Side-chain changes in a minibinder against Cervidpoxvirus IL-18 binding protein

Target, the IL-18 binding protein of Cervidpoxvirus: MIKGILIFSIIYFTAVYGKNDCVKKRDLVIHVPTKQTEETILECRGTTYFKQYGYVYWIIGDNMLVNQADKNHYSENLQIPTKKTDCYNLPEAYLTLKNITEEMKHTKISCVLVDLKTPLKETIILQNIWDCFNTSSYSLP

Starting binder: GREELIQDIKDFLGFIAYNRINYTKWILDAAERGDLDRAKDLATTFDSHVRWLTYRIQQSIEKIKNL

Predicted starting complex, target first:
Amino acid sequence: MIKGILIFSIIYFTAVYGKNDCVKKRDLVIHVPTKQTEETILECRGTTYFKQYGYVYWIIGDNMLVNQADKNHYSENLQIPTKKTDCYNLPEAYLTLKNITEEMKHTKISCVLVDLKTPLKETIILQNIWDCFNTSSYSLP
Amino acid sequence: GREELIQDIKDFLGFIAYNRINYTKWILDAAERGDLDRAKDLATTFDSHVRWLTYRIQQSIEKIKNL
Repeated sequence: MIKGILIFSIIYFTAVYGKNDCVKKRDLVIHVPTKQTEETILECRGTTYFKQYGYVYWIIGDNMLVNQADKNHYSENLQIPTKKTDCYNLPEAYLTLKNITEEMKHTKISCVLVDLKTPLKETIILQNIWDCFNTSSYSLP
Repeated sequence: GREELIQDIKDFLGFIAYNRINYTKWILDAAERGDLDRAKDLATTFDSHVRWLTYRIQQSIEKIKNL
């Protein structure tokens, strides 16, 4: 009798308390390796407080999906399971770049977070990113 | 398994229907306030988002075929 009441109280408290502590956060970050390699992998990481829906995906150039891009140069892994926490949906997407050309270094690469609000988009150009790393005169605040 | 893949397809189809309503609202709202660059960006994103959802549905179907 007392043990059953305690178990119900613990379950109820955890469900109510956990949900009340969540900050409403949406974020999108692209991570680019500091050096070009034979197989360069870009990471896109999203954060959304919408637990039912949250995806990230890549755009090459103006509006081309990875599956519509040249497979000799662009590929993606769609086998990565969607990660979730008590507060957040944490989608990840990985873009593999092979045989990177000068044209590719100047092509826009975007990642899009889609959830139940307007989408977030982050855009990079590899040449700009790698030029920044190569100048080495960086000072942290 | 099969039931999870079928649920994925249902979810992606539901989001296509949901996106028709929401992107229409967002695009029109931006255009009405004169933010035409935002309206164009939302329309472009709607197009890529629907194509992405369609591709994911096709992949789920292919996975079911291989069970």

All structures and binding effects described here were computed rather than measured.

(1) The F15L change seemed to help predicted binding. In the binder's first helix, F15 had rested against target Y53 and Y55; leucine kept both partners and also reached D115. Binder D11 gained a hydrogen bond to target Q52, N19 gained one to the backbone of target D115, and Y18 met target Y53, while some contacts with target P119 and a salt bridge to K121 were lost. The smaller side chain may have let the helix settle more favorably. This design became the parent sequence, the best so far and the basis for further changes.

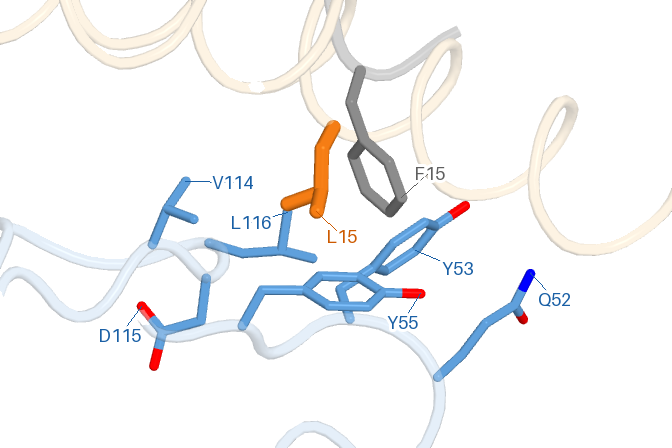
F15L near target Y53, Y55 and D115, with the old side chain gray, the new one orange and target residues blue. Only one of the repeated predictions is pictured each time, with dashes for its possible hydrogen bonds; the text goes by what most predictions agree on, which may be fewer bonds.

(2) Bearing the F12M change, the binder was predicted to hold the target with about the same strength. Methionine lay against target Y55 as phenylalanine had, suggesting that this contact did not require a ring. The change was not kept.

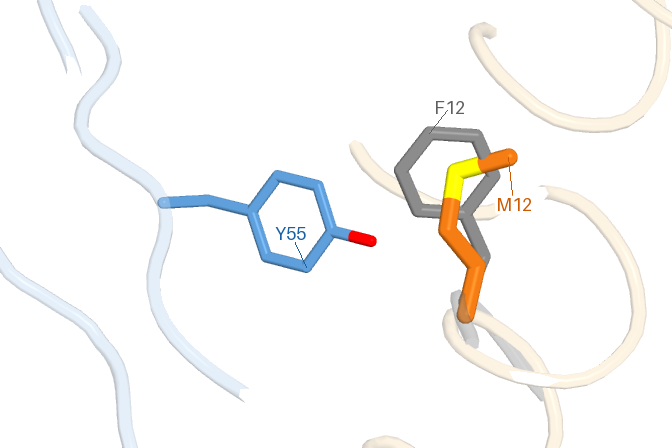
F12M beside target Y55.

(3) With D11K+W52F, modelled binding was severely compromised. K11 still hydrogen-bonded to target Q52 but brought a positive charge close to target K84, and binder Y18 lost target Y53. In the second helix, F52 retained the tryptophan's contacts with target Y55, Y57 and L65 and added V114. Charge repulsion was a plausible cause, although neither change was tested alone. Both were discarded.

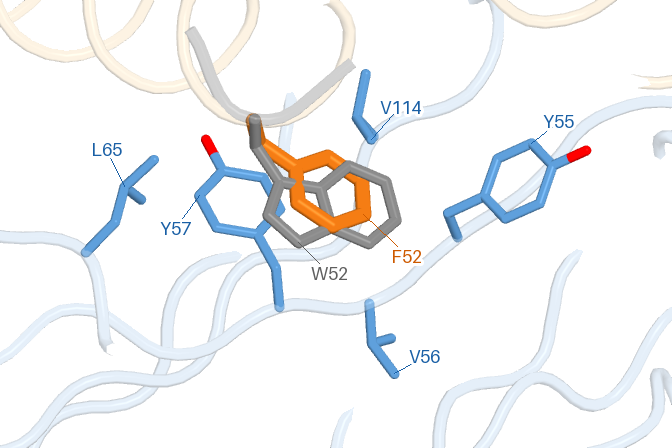
W52F among target Y55, Y57, L65 and V114.

(4) The D11E design came out on par with the parent sequence in predicted affinity. The longer acid leaned on target Q52 and moved its hydrogen bond from there to target Y55. With the charge preserved, one bond apparently substituted for the other. D11 stayed.

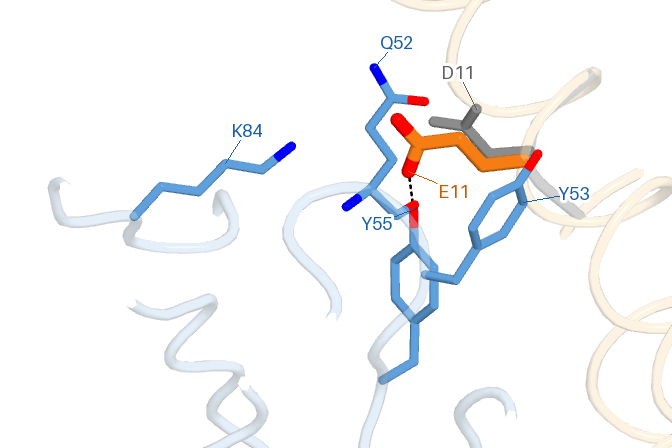
D11E near target Q52, Y53, Y55 and K84.

(5) Next came F12Y+H49N, which tended to leave computed binding alone. Y12 kept the contact with target Y55. In the second helix, N49 preserved the histidine's hydrogen bonds to target Y57 and its contact with V114, but no longer packed against Y57. The polar bonds may thus have mattered more than the ring. Neither change was adopted.

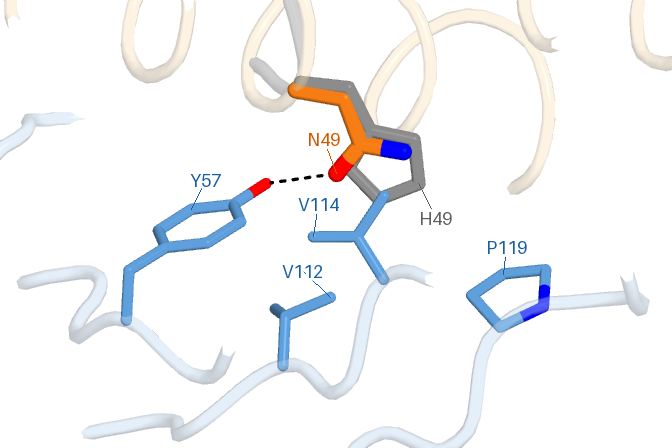
H49N beside target Y57 and V114.

(6) The binder was modified through L15D+W52Y, and its predicted affinity fell. Of the leucine's three target partners, D15 kept only Y53, and binder D11, F12 and Y18 also lost contacts. Y52 met the same residues as the tryptophan. These losses pointed toward a poor fit for a carboxylate among the target's tyrosines, without excluding a cost from W52Y. The parent sequence stood.

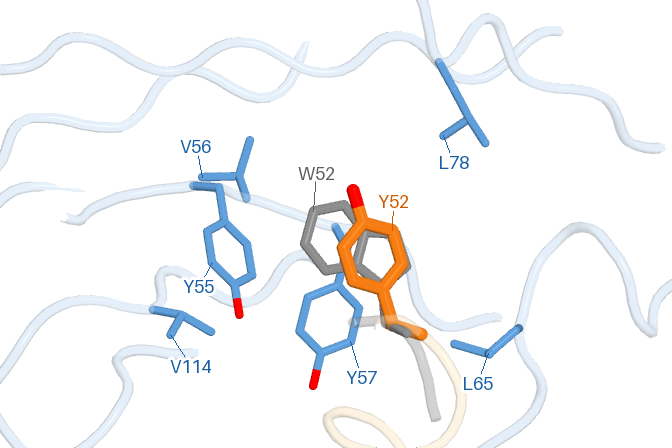
W52Y among target Y55, Y57 and L65.

(7) The K63E change seemed to do little to predicted binding. Near the end of the second helix, lysine had only grazed target L78 and Q79, and glutamate grazed Q79 alone. The site was probably too peripheral for its charge to matter, and K63 remained.

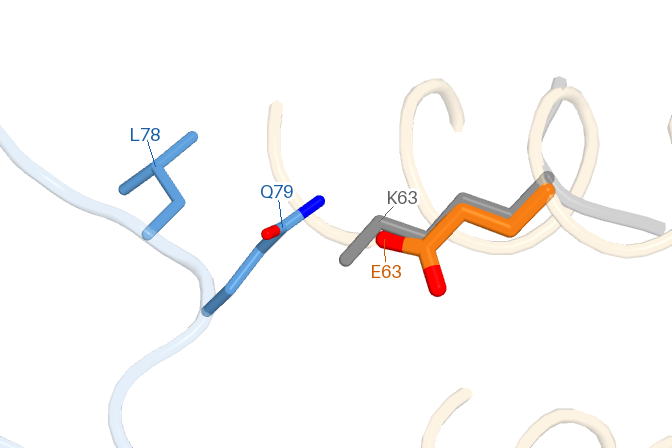
K63E near target L78 and Q79.

(8) Bearing Y18G+W52F, the binder had essentially unchanged affinity in the model. Glycine gave up the tyrosine's packing against target Y53 and L116, but binder L15 picked up L116, and F52 added target L78 and V114. Gains may have offset losses. The tolerance of F52 here also cast more suspicion on D11K in design 3. Neither change was carried forward.

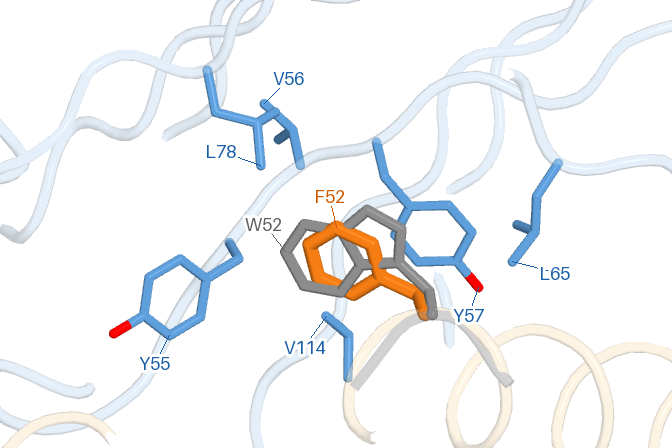
W52F among target Y55, Y57, L65, L78 and V114.

(9) Were R56D made, binding would be expected to suffer greatly. The arginine, in the second helix, had lain against target L78, whereas aspartate found no stable partner. The binder shifted on the target: F12 and L15 left target Y55, and D11 lost its bond to target Q52. A short, charged side chain was probably a poor neighbor for the nonpolar L78, which arginine could meet with its long aliphatic stem. R56 was retained.

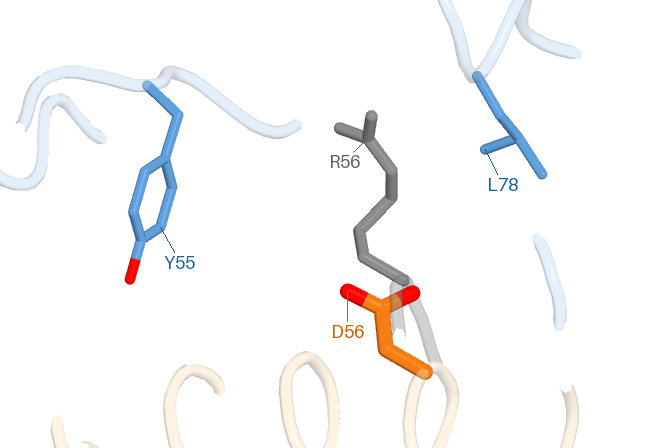
R56D near target Y55 and L78.

(10) The Y18L+T45I design was predicted to bind more tightly than the parent sequence. L18 touched target Y53 and L116, and I45 in the second helix touched target P119, just as their predecessors had. Target L78 exchanged binder Y55 for W52 as a partner. These contacts did not readily explain the gain, though isoleucine may have suited the proline ring better than the more polar threonine. Neither change could be credited alone, and both entered the new parent sequence.

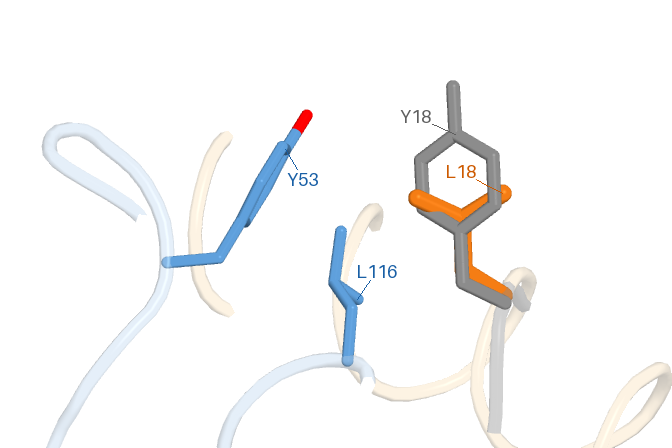
Y18L beside target Y53 and L116.

(11) The following design carried H49W+W52Y, which tended to worsen computed binding. W49 still lay against target Y57 and V114 but lost the side-chain hydrogen bond to Y57, and Y52 lost target Y55 and L78. The first helix also gave up contacts with target D115 and L116. Either change could have been responsible, although W52Y had now appeared in two weakened designs. Both were dropped.

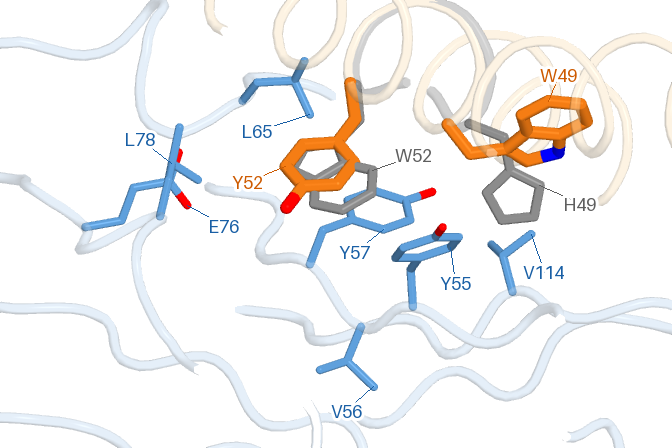
H49W+W52Y among target Y55, Y57, L65, L78 and V114.

(12) The binder was altered by Y23F, and its predicted affinity held steady. Either ring reached from the first helix to target P119, so the hydroxyl appeared dispensable. The parent sequence kept Y23.

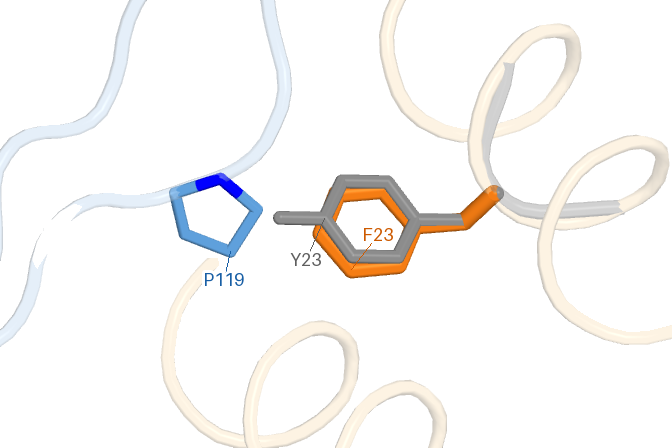
Y23F beside target P119.

(13) The I45F+S48F changes seemed to make little difference to modelled binding. F45 extended beyond target P119 to V112 and K121. F48 stayed against target Y57 and added I59 and N63, but forfeited the serine's hydrogen bond to Y57. The broader packing may merely have repaid that loss, and the pair was set aside.

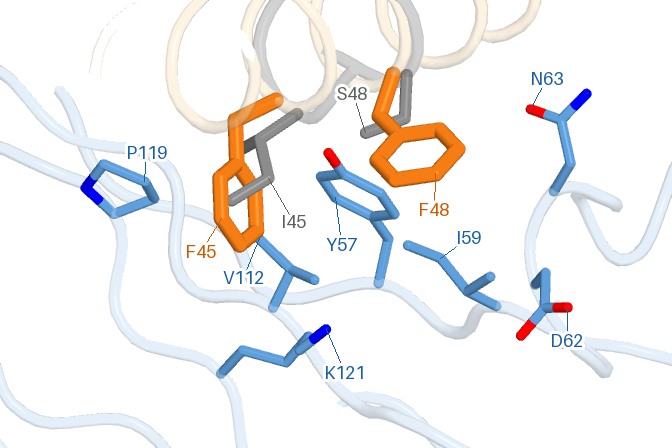
I45F+S48F among target Y57, I59, N63, V112, P119 and K121.

(14) Bearing L18G+R56M, the binder was expected to bind about as strongly as before. Glycine again surrendered packing against target Y53 and L116, and binder L15 again took up L116. M56 only brushed target L78 and I80, as arginine did in this parent sequence. The damage from R56D therefore probably owed more to introducing aspartate than to removing a positive charge. Neither change was kept.

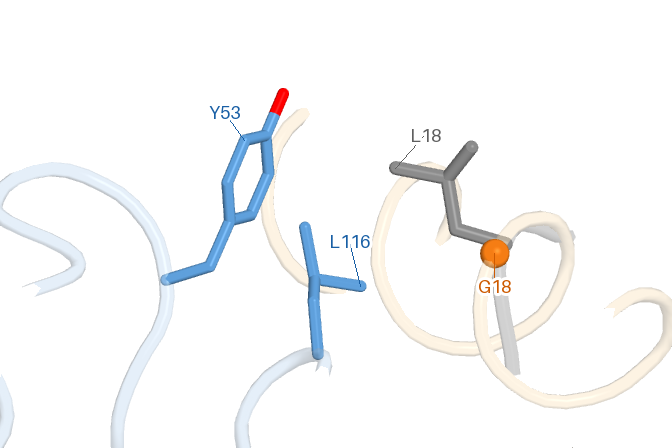
L18G near target Y53 and L116.

(15) With D11W+W26S, predicted binding was greatly compromised. W11 lay against target Q52 and Y53 without the hydrogen bond to Q52. Further along the first helix, S26 offered a hydrogen bond to target T118 in place of the tryptophan's packing against K117 and T118. Between these sites, binder F12, L15 and N19 all lost contacts. Disturbing both ends may have loosened the helix's hold, though the two effects could not be separated. The design was discarded.

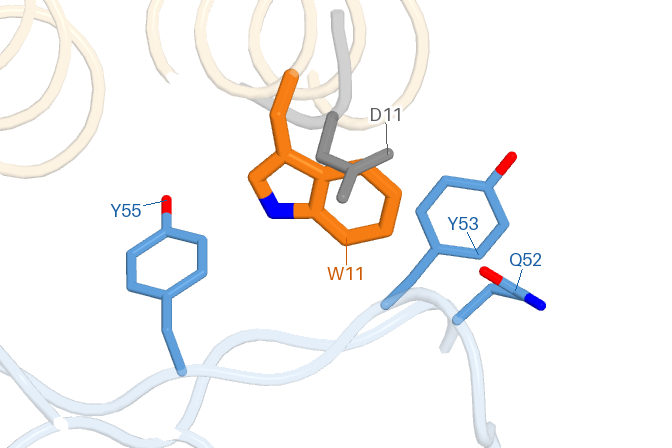
D11W near target Q52, Y53 and Y55.

(16) The L15A+L18F design was computed to bind far more loosely than the parent sequence. Alanine reached target Y53 but not Y55 or D115, and F18 kept target L116 while losing Y53. Since position 18 had accommodated both tyrosine and glycine, the shortened side chain at 15 was the likelier cause. Both leucines stayed.

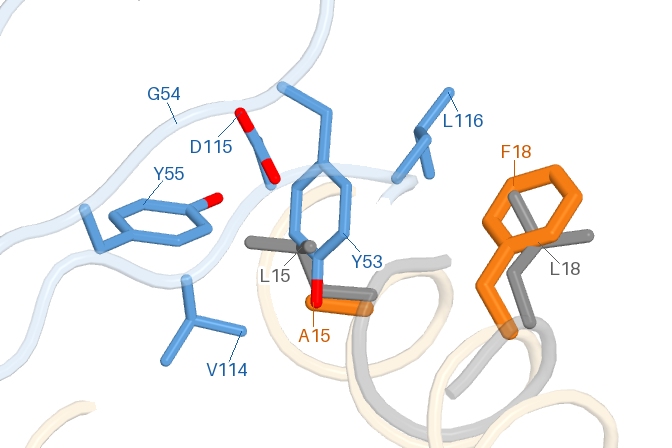
L15A+L18F among target Y53, Y55, D115 and L116.

(17) Then came G14M, which tended to leave predicted binding as it was. Methionine settled against target Y53, which glycine had scarcely reached, but binder L18 lost its own contact with that residue. One first-helix side chain had apparently replaced another, and the change was not adopted.

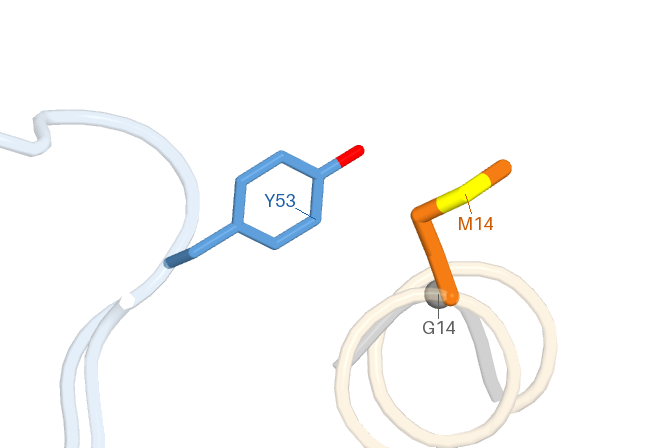
G14M beside target Y53.

The best sequence was that of design 10, which carried F15L+Y18L+T45I and was predicted to bind far better than the starting binder: GREELIQDIKDFLGLIALNRINYTKWILDAAERGDLDRAKDLATIFDSHVRWLTYRIQQSIEKIKNL

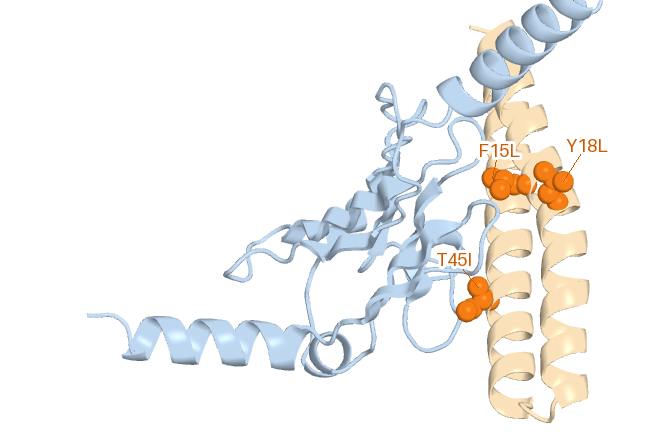
The final complex, with the target pale blue, the binder pale orange and the side chains from F15L+Y18L+T45I as orange spheres.

The predictions favored a binder whose first helix laid nonpolar side chains across target Y53, Y55 and the loop from D115 to P119. Leucine at binder position 15 had the clearest support: it improved on phenylalanine by itself, and designs containing alanine or aspartate there fared worse. Leucine at 18 and isoleucine at 45 were favored as a pair, although position 18 was otherwise permissive. An acid at 11, near target Q52 and K84, and tryptophan at 26, against target K117 and T118, appeared worth keeping, on the evidence of paired changes.

On the second helix, the favored design placed binder S48 and H49 in hydrogen bonds with target Y57, and W52 among target Y55, Y57, L65 and L78. Binder D47 and R51 bonded to target N63 but were never varied. The predictions argued directly against aspartate at binder position 56 and, less certainly, against lysine or tryptophan at 11, serine at 26, tryptophan at 49 and tyrosine at 52. Extra bulk at 14, or at 45 and 48 together, brought new contacts but no predicted gain in binding.